# Nanobody substitutions against an Asp23/Gls24 family protein

Our target was an Asp23/Gls24 family envelope stress response protein from Coriobacteriia.

Target sequence: MSESEMTEGMILGPGVVETIISMAASEVEGVASVGSFAASGLRNMIAAKPTTQGIAIQPGEGDNMAVDIHIEAYSGFPLPQLAAKLRTAIADAVALQVGRNVTAVDVYIDGIQFAS

Starting nanobody, numbered sequentially along the chain: QVQLVESGGGVVQPGRSLRLSCAASGSTSSILIMGWYRQAPGKQRELVASILIAIGLINYADSVKGRFTISRDNSKNTMYLQMNSLKPEDTAVYYCYAYPKITASSPPGGSNVYWGQGTQVTVSS

The two are predicted to dock like this:
Amino acid sequence: MSESEMTEGMILGPGVVETIISMAASEVEGVASVGSFAASGLRNMIAAKPTTQGIAIQPGEGDNMAVDIHIEAYSGFPLPQLAAKLRTAIADAVALQVGRNVTAVDVYIDGIQFAS
Amino acid sequence: QVQLVESGGGVVQPGRSLRLSCAASGSTSSILIMGWYRQAPGKQRELVASILIAIGLINYADSVKGRFTISRDNSKNTMYLQMNSLKPEDTAVYYCYAYPKITASSPPGGSNVYWGQGTQVTVSS
């Protein structure tokens, strides 16, 4: 198989599903950053395109998959609700964009950024 | 509060083409994903084509790849599905959909997908 994953008979390039997840997660209000951009507050190492660092996809049976995602959150957002919204956003984006079923999303909040 | 209206469906012979349109109105600047699903009689809805708006990432179901093309006209808030080389297996109700960005006011665990009313495409001789 020449690609990193399959969905509904589709063959996608490496990192495409992770990019979809990263974009969907970054658009949830309260998420400051996704992946390695979140790790230290330094935001200068990857310039041009969305990173897939901090996202792991675990294949399941058929079209099922599970997701691990690392983020930094802004202060002032209730973390349990933020995590629930992230799970929904990721599951919906994967289903709607690539037709796969996300059975679990494990959210790791690696840090808090303080907004002014 | 996005409203979606499909048009362009009809009855055509195999091998012919149709172009579906989906006009979006309302809070369209908040849309993250748009696309098309279809539902044939007695079957579940299936993804046909989608666009991740921010980066223009397009995905197609294997059954339509190479025959269908999704596109958008941002100036008209309209999405299109060009359907070439139509087959009887493409007969279905075609629905456009829009998925908005998740905000602090969005309900946890709930889906916010907006759907159009559907347009019938029938491919028969």
């Amino acid at each position: 198989m020449s690609e990193s994953e399959m969905t509904e008979g589709m063959i996608l390039g490496p990192g495409v599903v992770e990019t979809i997840i990263s974009m969907a997660a970054s658009e949830v209000e309260g998420v400051a950053s996704v992946g390695s951009f979140a790790a230290s507050g330094l935001r200068n190492m990857i310039a041009a395109k969305p990173t897939t660092q901090g996202i792991a996809i675990q294949p399941g049976e058929g079209d099922n998959m599970a997701v691990d995602i690392h983020i930094e959150a802004y202060s002032g957002f209730p973390l349990p609700q933020l995590a629930a919204k992230l799970r929904t956003a990721i599951a919906d984006a994967v289903a709607l964009q690539v037709g796969r079923n996300v059975t679990a999303v494990d959210v790791y909040i690696d840090g808090i950024q303080f907004a002014s | 509060q996005v409203q979606l209206v499909e048009s362009g469906g009809g009855v055509v012979q195999p091998g012919r083409s149709l172009r579906l349109s989906c006009a979006a109105s309302g809070s369209t600047s908040s849309i993250l994903i748009m696309g098309w699903y279809r539902q044939a009689p007695g079957k579940q809805r299936e993804l046909v084509a989608s666009i991740l708006i921010a980066i223009g990432l397009i995905n197609y179901a294997d059954s339509v790849k190479g025959r269908f093309t999704i596109s958008r006209d941002n100036s008209k808030n309209t999405m299109y599905l060009q359907m070439n080389s139509l087959k009887p297996e493409d007969t279905a109700v075609y629905y456009c959909y829009a998925y908005p960005k998740i905000t602090a006011s969005s309900p946890p665990g709930g889906s916010n997908v907006y759907w159009g009313q559907g347009t019938q495409v029938t491919v028969s001789s």

The structures and effects I describe are plausible but untested predictions from a structural model.

## Y97D and G110H

We began with Y97D and G110H in the nanobody's CDR3, and this mutant was inferior by the score to the starting design, our first reference. Tyr97 had rested against target Leu96 and hydrogen-bonded to its backbone, while Gly110 only grazed target Thr88. The mutant could not be placed reliably. Aspartate probably makes a poor neighbour for leucine, but either substitution could have been responsible.

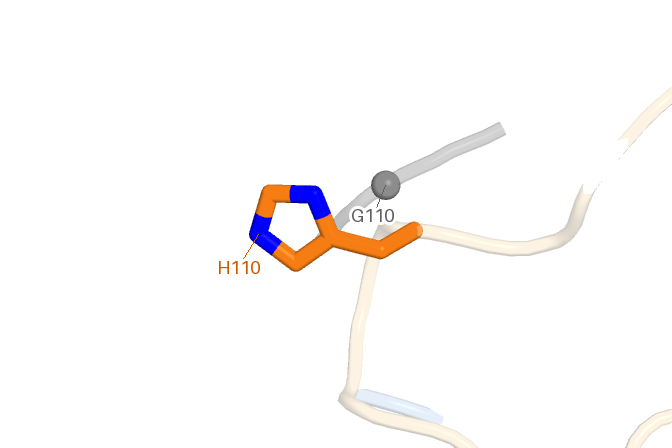
G110H is overlaid on the earlier pose, old side chain gray and new orange, with no target residue (blue in these close-ups) near enough to draw. Throughout, dashed lines are the polar contacts of just the one model drawn; the text follows the consensus of the predictions, so the two can differ.

## Y99K and S111G

Next came Y99K with S111G, also in CDR3, and the score judged the pair inferior. Tyr99 had lain against helical target residues Asp92 and Leu96, hydrogen-bonding to the aspartate, which Ser111 merely brushed. Lysine might in principle pair with that acid, yet no dependable pose emerged.

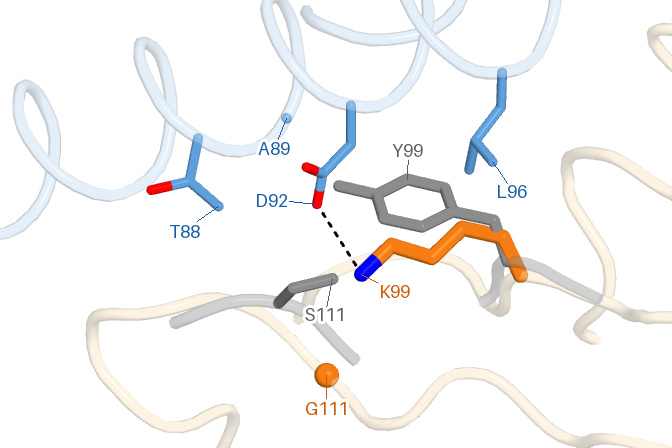
Y99K and S111G are shown with target Thr88, Ala89, Asp92 and Leu96.

## S111G

On its own, S111G left the score essentially unchanged, so the reference stayed. The faint contact with target Asp92 disappeared, and binder Ile55 met target Met23. This suggests that the previous mutant suffered mainly from losing Tyr99.

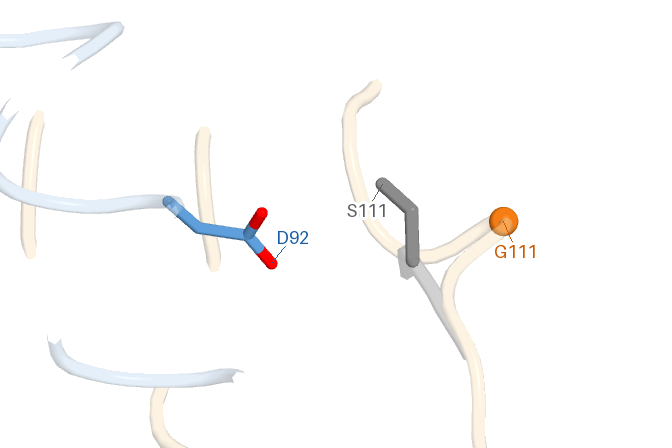
S111G is shown with target Asp92.

## A104P

A104P proved inferior by the score. In CDR3, Ala104 had touched target Glu29 and used its backbone to hydrogen-bond with Glu29 and Lys85. With proline, the binding mode became uncertain. Proline lacks an amide hydrogen and restricts the backbone, so it may have disrupted those bonds.

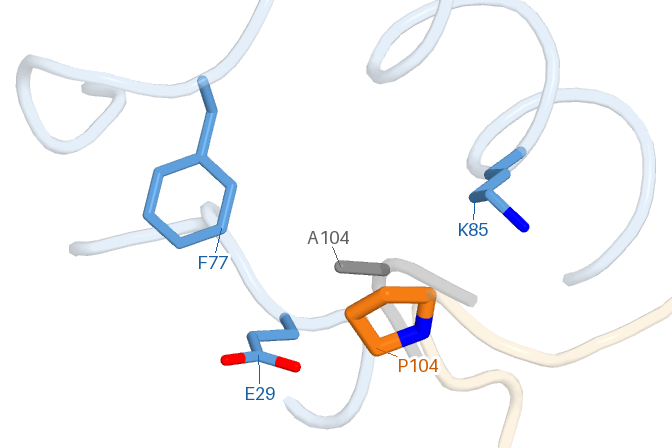
A104P is shown with target Glu29, Phe77 and Lys85.

## L57P and G109A

Combining L57P in CDR2 with G109A in CDR3 gave an inferior score. Leu57 had covered target Val16 and Ile20 and made a backbone hydrogen bond to Gln97; the backbone of Gly109 had bonded to target Thr88. The model found no convincing arrangement. Both substitutions limit backbone freedom, and we could not separate their effects.

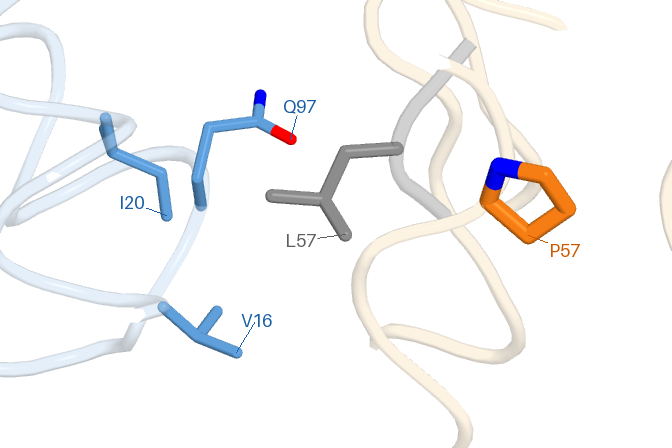
L57P is shown with target Val16, Ile20 and Gln97.

## I102L

I102L, in CDR3, was superior by the score and became the reference. Like isoleucine, leucine nestled against target Val28 and Lys85 and kept a backbone-to-backbone hydrogen bond with Glu29, but it also reached Ala89. Elsewhere, binder Leu32 gained contact with target Glu27, and binder Tyr99 with Ala89. Moving the branch point outward apparently suited this spot between a target loop and helix.

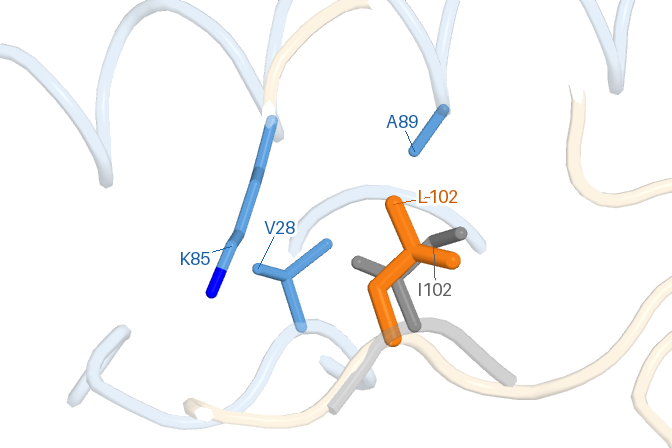
I102L is shown with target Val28, Lys85 and Ala89.

## L102N

At the same position, L102N scored as greatly inferior. Leucine's contacts with target Val28, Lys85 and Ala89 gave way to an unresolved pose. Asparagine has a similar shape but is polar, so the site seemed to need a hydrocarbon side chain.

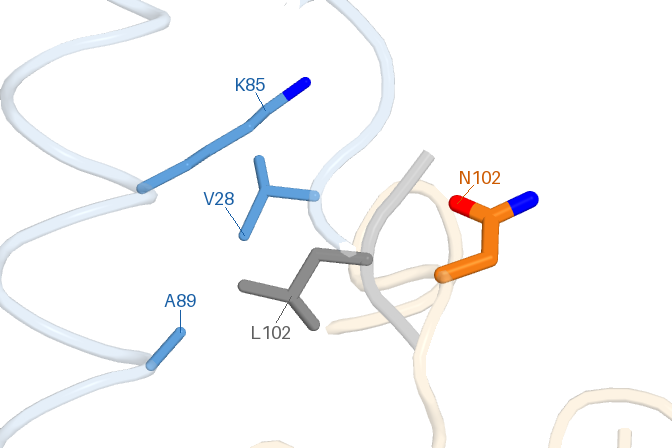
L102N is overlaid on the earlier pose with target Val28, Lys85 and Ala89.

## N59S and V113T

The score rated N59S with V113T superior, and both were carried forward. In CDR2, Asn59 had hydrogen-bonded to the backbone of target Gln97; serine bonded to that glutamine and leaned against target Met10. CDR3 position 113 only skimmed target Leu96, before and after. The contacts pointed toward position 59, although neither substitution was tested alone.

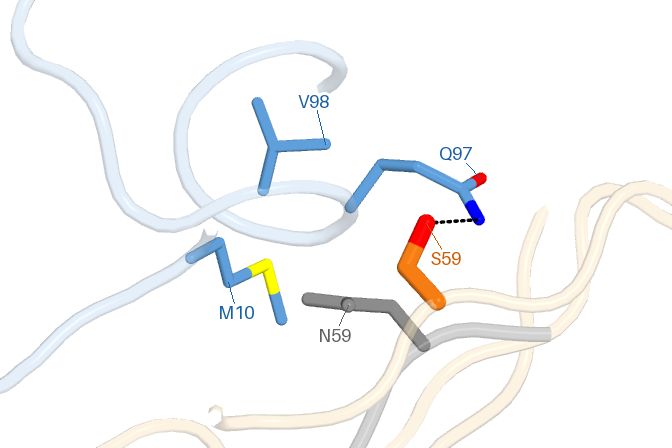
N59S is shown with target Met10, Gln97 and Val98.

## I33Y

With I33Y in CDR1, the mutant was markedly inferior by the score. Ile33 had sat against Ala93 on the target helix, and tyrosine yielded no trustworthy placement. The larger ring probably lacked room there.

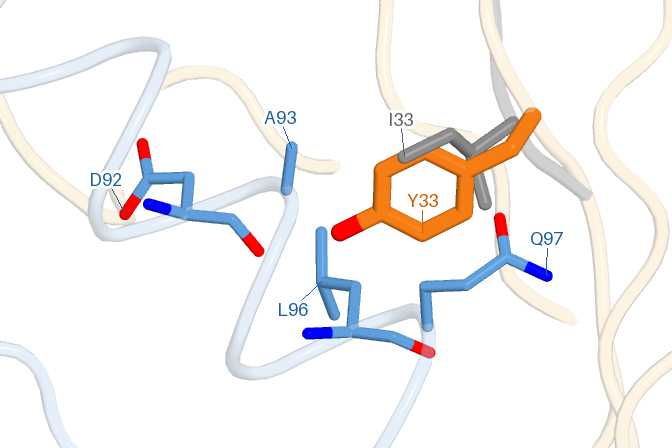
I33Y is overlaid on the earlier pose with target Asp92, Ala93, Leu96 and Gln97.

## S59Y and S105D

S59Y together with S105D earned a superior score, making this mutant the reference. Tyrosine gave up serine's hydrogen bond to target Gln97 but spread across Met10, Gln97 and Val98. In CDR3, Asp105 remained at the fringe of target Lys85, as serine had been. Broader nonpolar contact could explain the gain, though attraction between aspartate and lysine might have contributed.

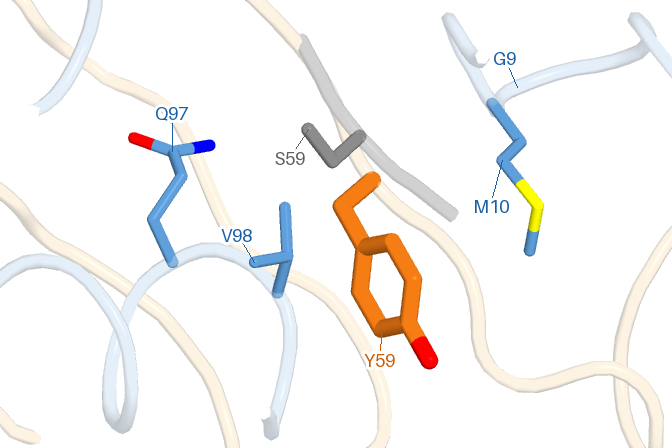
S59Y is shown with target Gly9, Met10, Gln97 and Val98.

## I51N and Y97K

A far inferior score followed I51N and Y97K. Ile51, in CDR2, had scarcely met target Gln97, whereas Tyr97 had supplied both packing and a hydrogen bond at target Leu96. The predicted complex was unreliable. A charge beside that leucine was one suspect, but asparagine might also have unsettled the nanobody's fold.

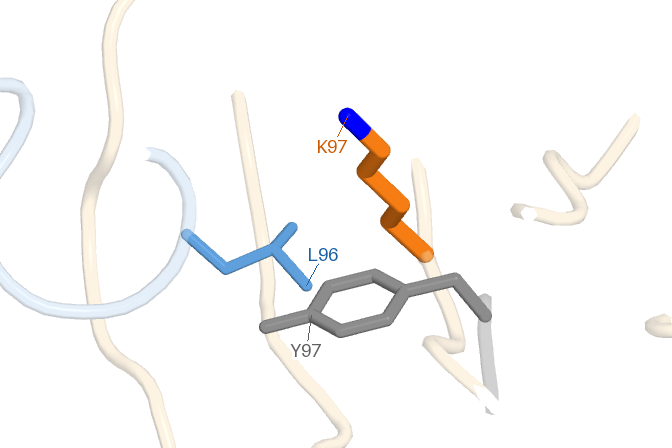
Y97K is shown with target Leu96.

## A104P and P108R

A104P paired with P108R was substantially inferior by the score. Ala104 had made backbone hydrogen bonds to target Glu29 and Lys85, while Pro108 lay against target Gln81 and Lys85 and bonded through its backbone to Thr88. No clear pose remained. A104P had already been unfavorable alone, so arginine's share was unknown.

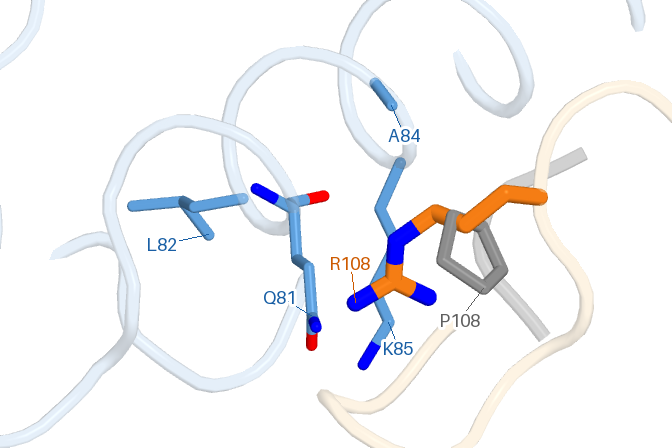
P108R is overlaid on the earlier pose with target Gln81, Leu82, Ala84 and Lys85.

## A54G

A54G scored about level with the reference and was not kept. Both residues at this CDR2 position made only glancing contact with target Met23, so the methyl group apparently contributed little.

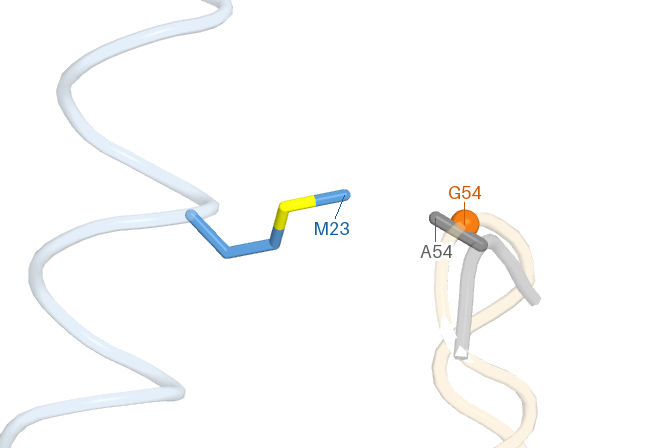
A54G is shown with target Met23.

## L57S and T103R

By the score, L57S with T103R was far inferior. The backbone hydrogen bonds survived, from binder position 57 to target Gln97 and from 103 to target Lys85. However, serine lost leucine's contact with target Ile20, and binder Pro108 left target Gln81, although binder Ala104 gained target Phe77. Lost hydrophobic packing or an added positive charge near Lys85 could each have mattered.

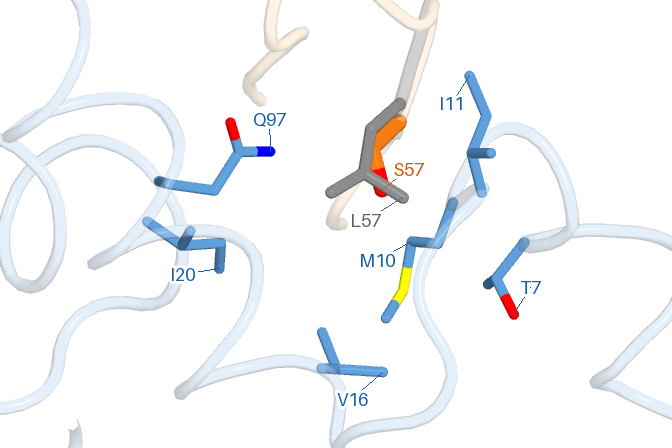
L57S is shown with target Thr7, Met10, Ile11, Val16, Ile20 and Gln97.

## Y59R and Y97H

Y59R and Y97H produced a heavily inferior score. Tyr59 had covered target Met10, Gln97 and Val98, and Tyr97 had engaged target Leu96. Without them, the model could not settle on a pose. Both replacements probably suited these largely nonpolar surfaces less well, but their effects were not isolated.

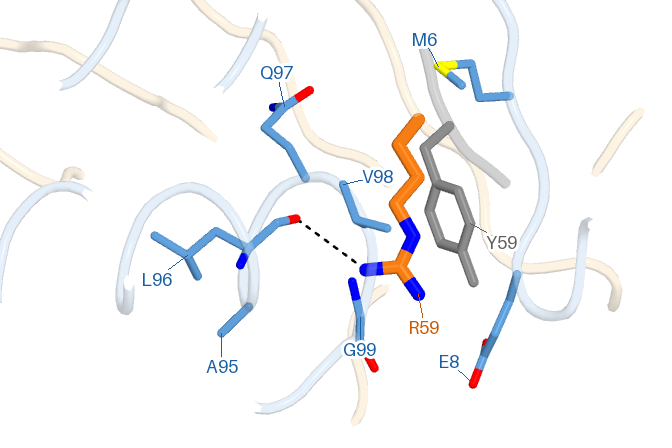
Y59R is shown with target Met6, Glu8, Ala95, Leu96, Gln97, Val98 and Gly99.

## The resulting design and the target's preferences

The best design carried N59Y (by way of serine), I102L, S105D and V113T. It was far superior to the start by the score, with moderate confidence in its predicted interface.

Final nanobody: QVQLVESGGGVVQPGRSLRLSCAASGSTSSILIMGWYRQAPGKQRELVASILIAIGLIYYADSVKGRFTISRDNSKNTMYLQMNSLKPEDTAVYYCYAYPKLTADSPPGGSNTYWGQGTQVTVSS

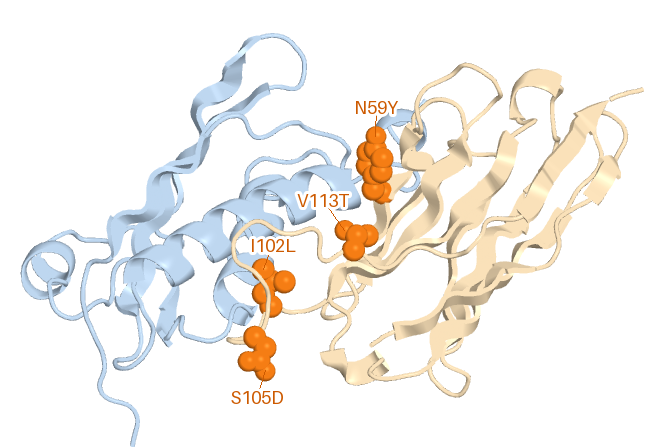
The final complex shows the target in pale blue, the binder in pale orange and side chains differing from the start as orange spheres.

So what did this target want? The predictions favored hydrophobic and aromatic cover for its helix around Ala93 to Val98: binder Ile33 against Ala93, Tyr97 and Tyr99 around Leu96, and Tyr59 across Met10 and Val98. They also favored leucine at binder position 102, among target Val28, Lys85 and Ala89, and retained Leu57 against target Ile20.

Polar contacts completed the modelled interface. Target Gln97 took hydrogen bonds from binder Ser50 and CDR2 backbone, target Asp92 from Tyr99, and target Glu29, Lys85 and Thr88 from CDR3 backbone. Binder Lys101 formed a salt bridge with target Glu27, though it was never varied.

In the binder, the predictions argued most directly against a bulky ring at 33, polar asparagine at 102 and proline at 104. On evidence from paired substitutions, they also favored keeping Leu57 and the tyrosines at 59, 97 and 99 over the polar, charged or proline replacements tried.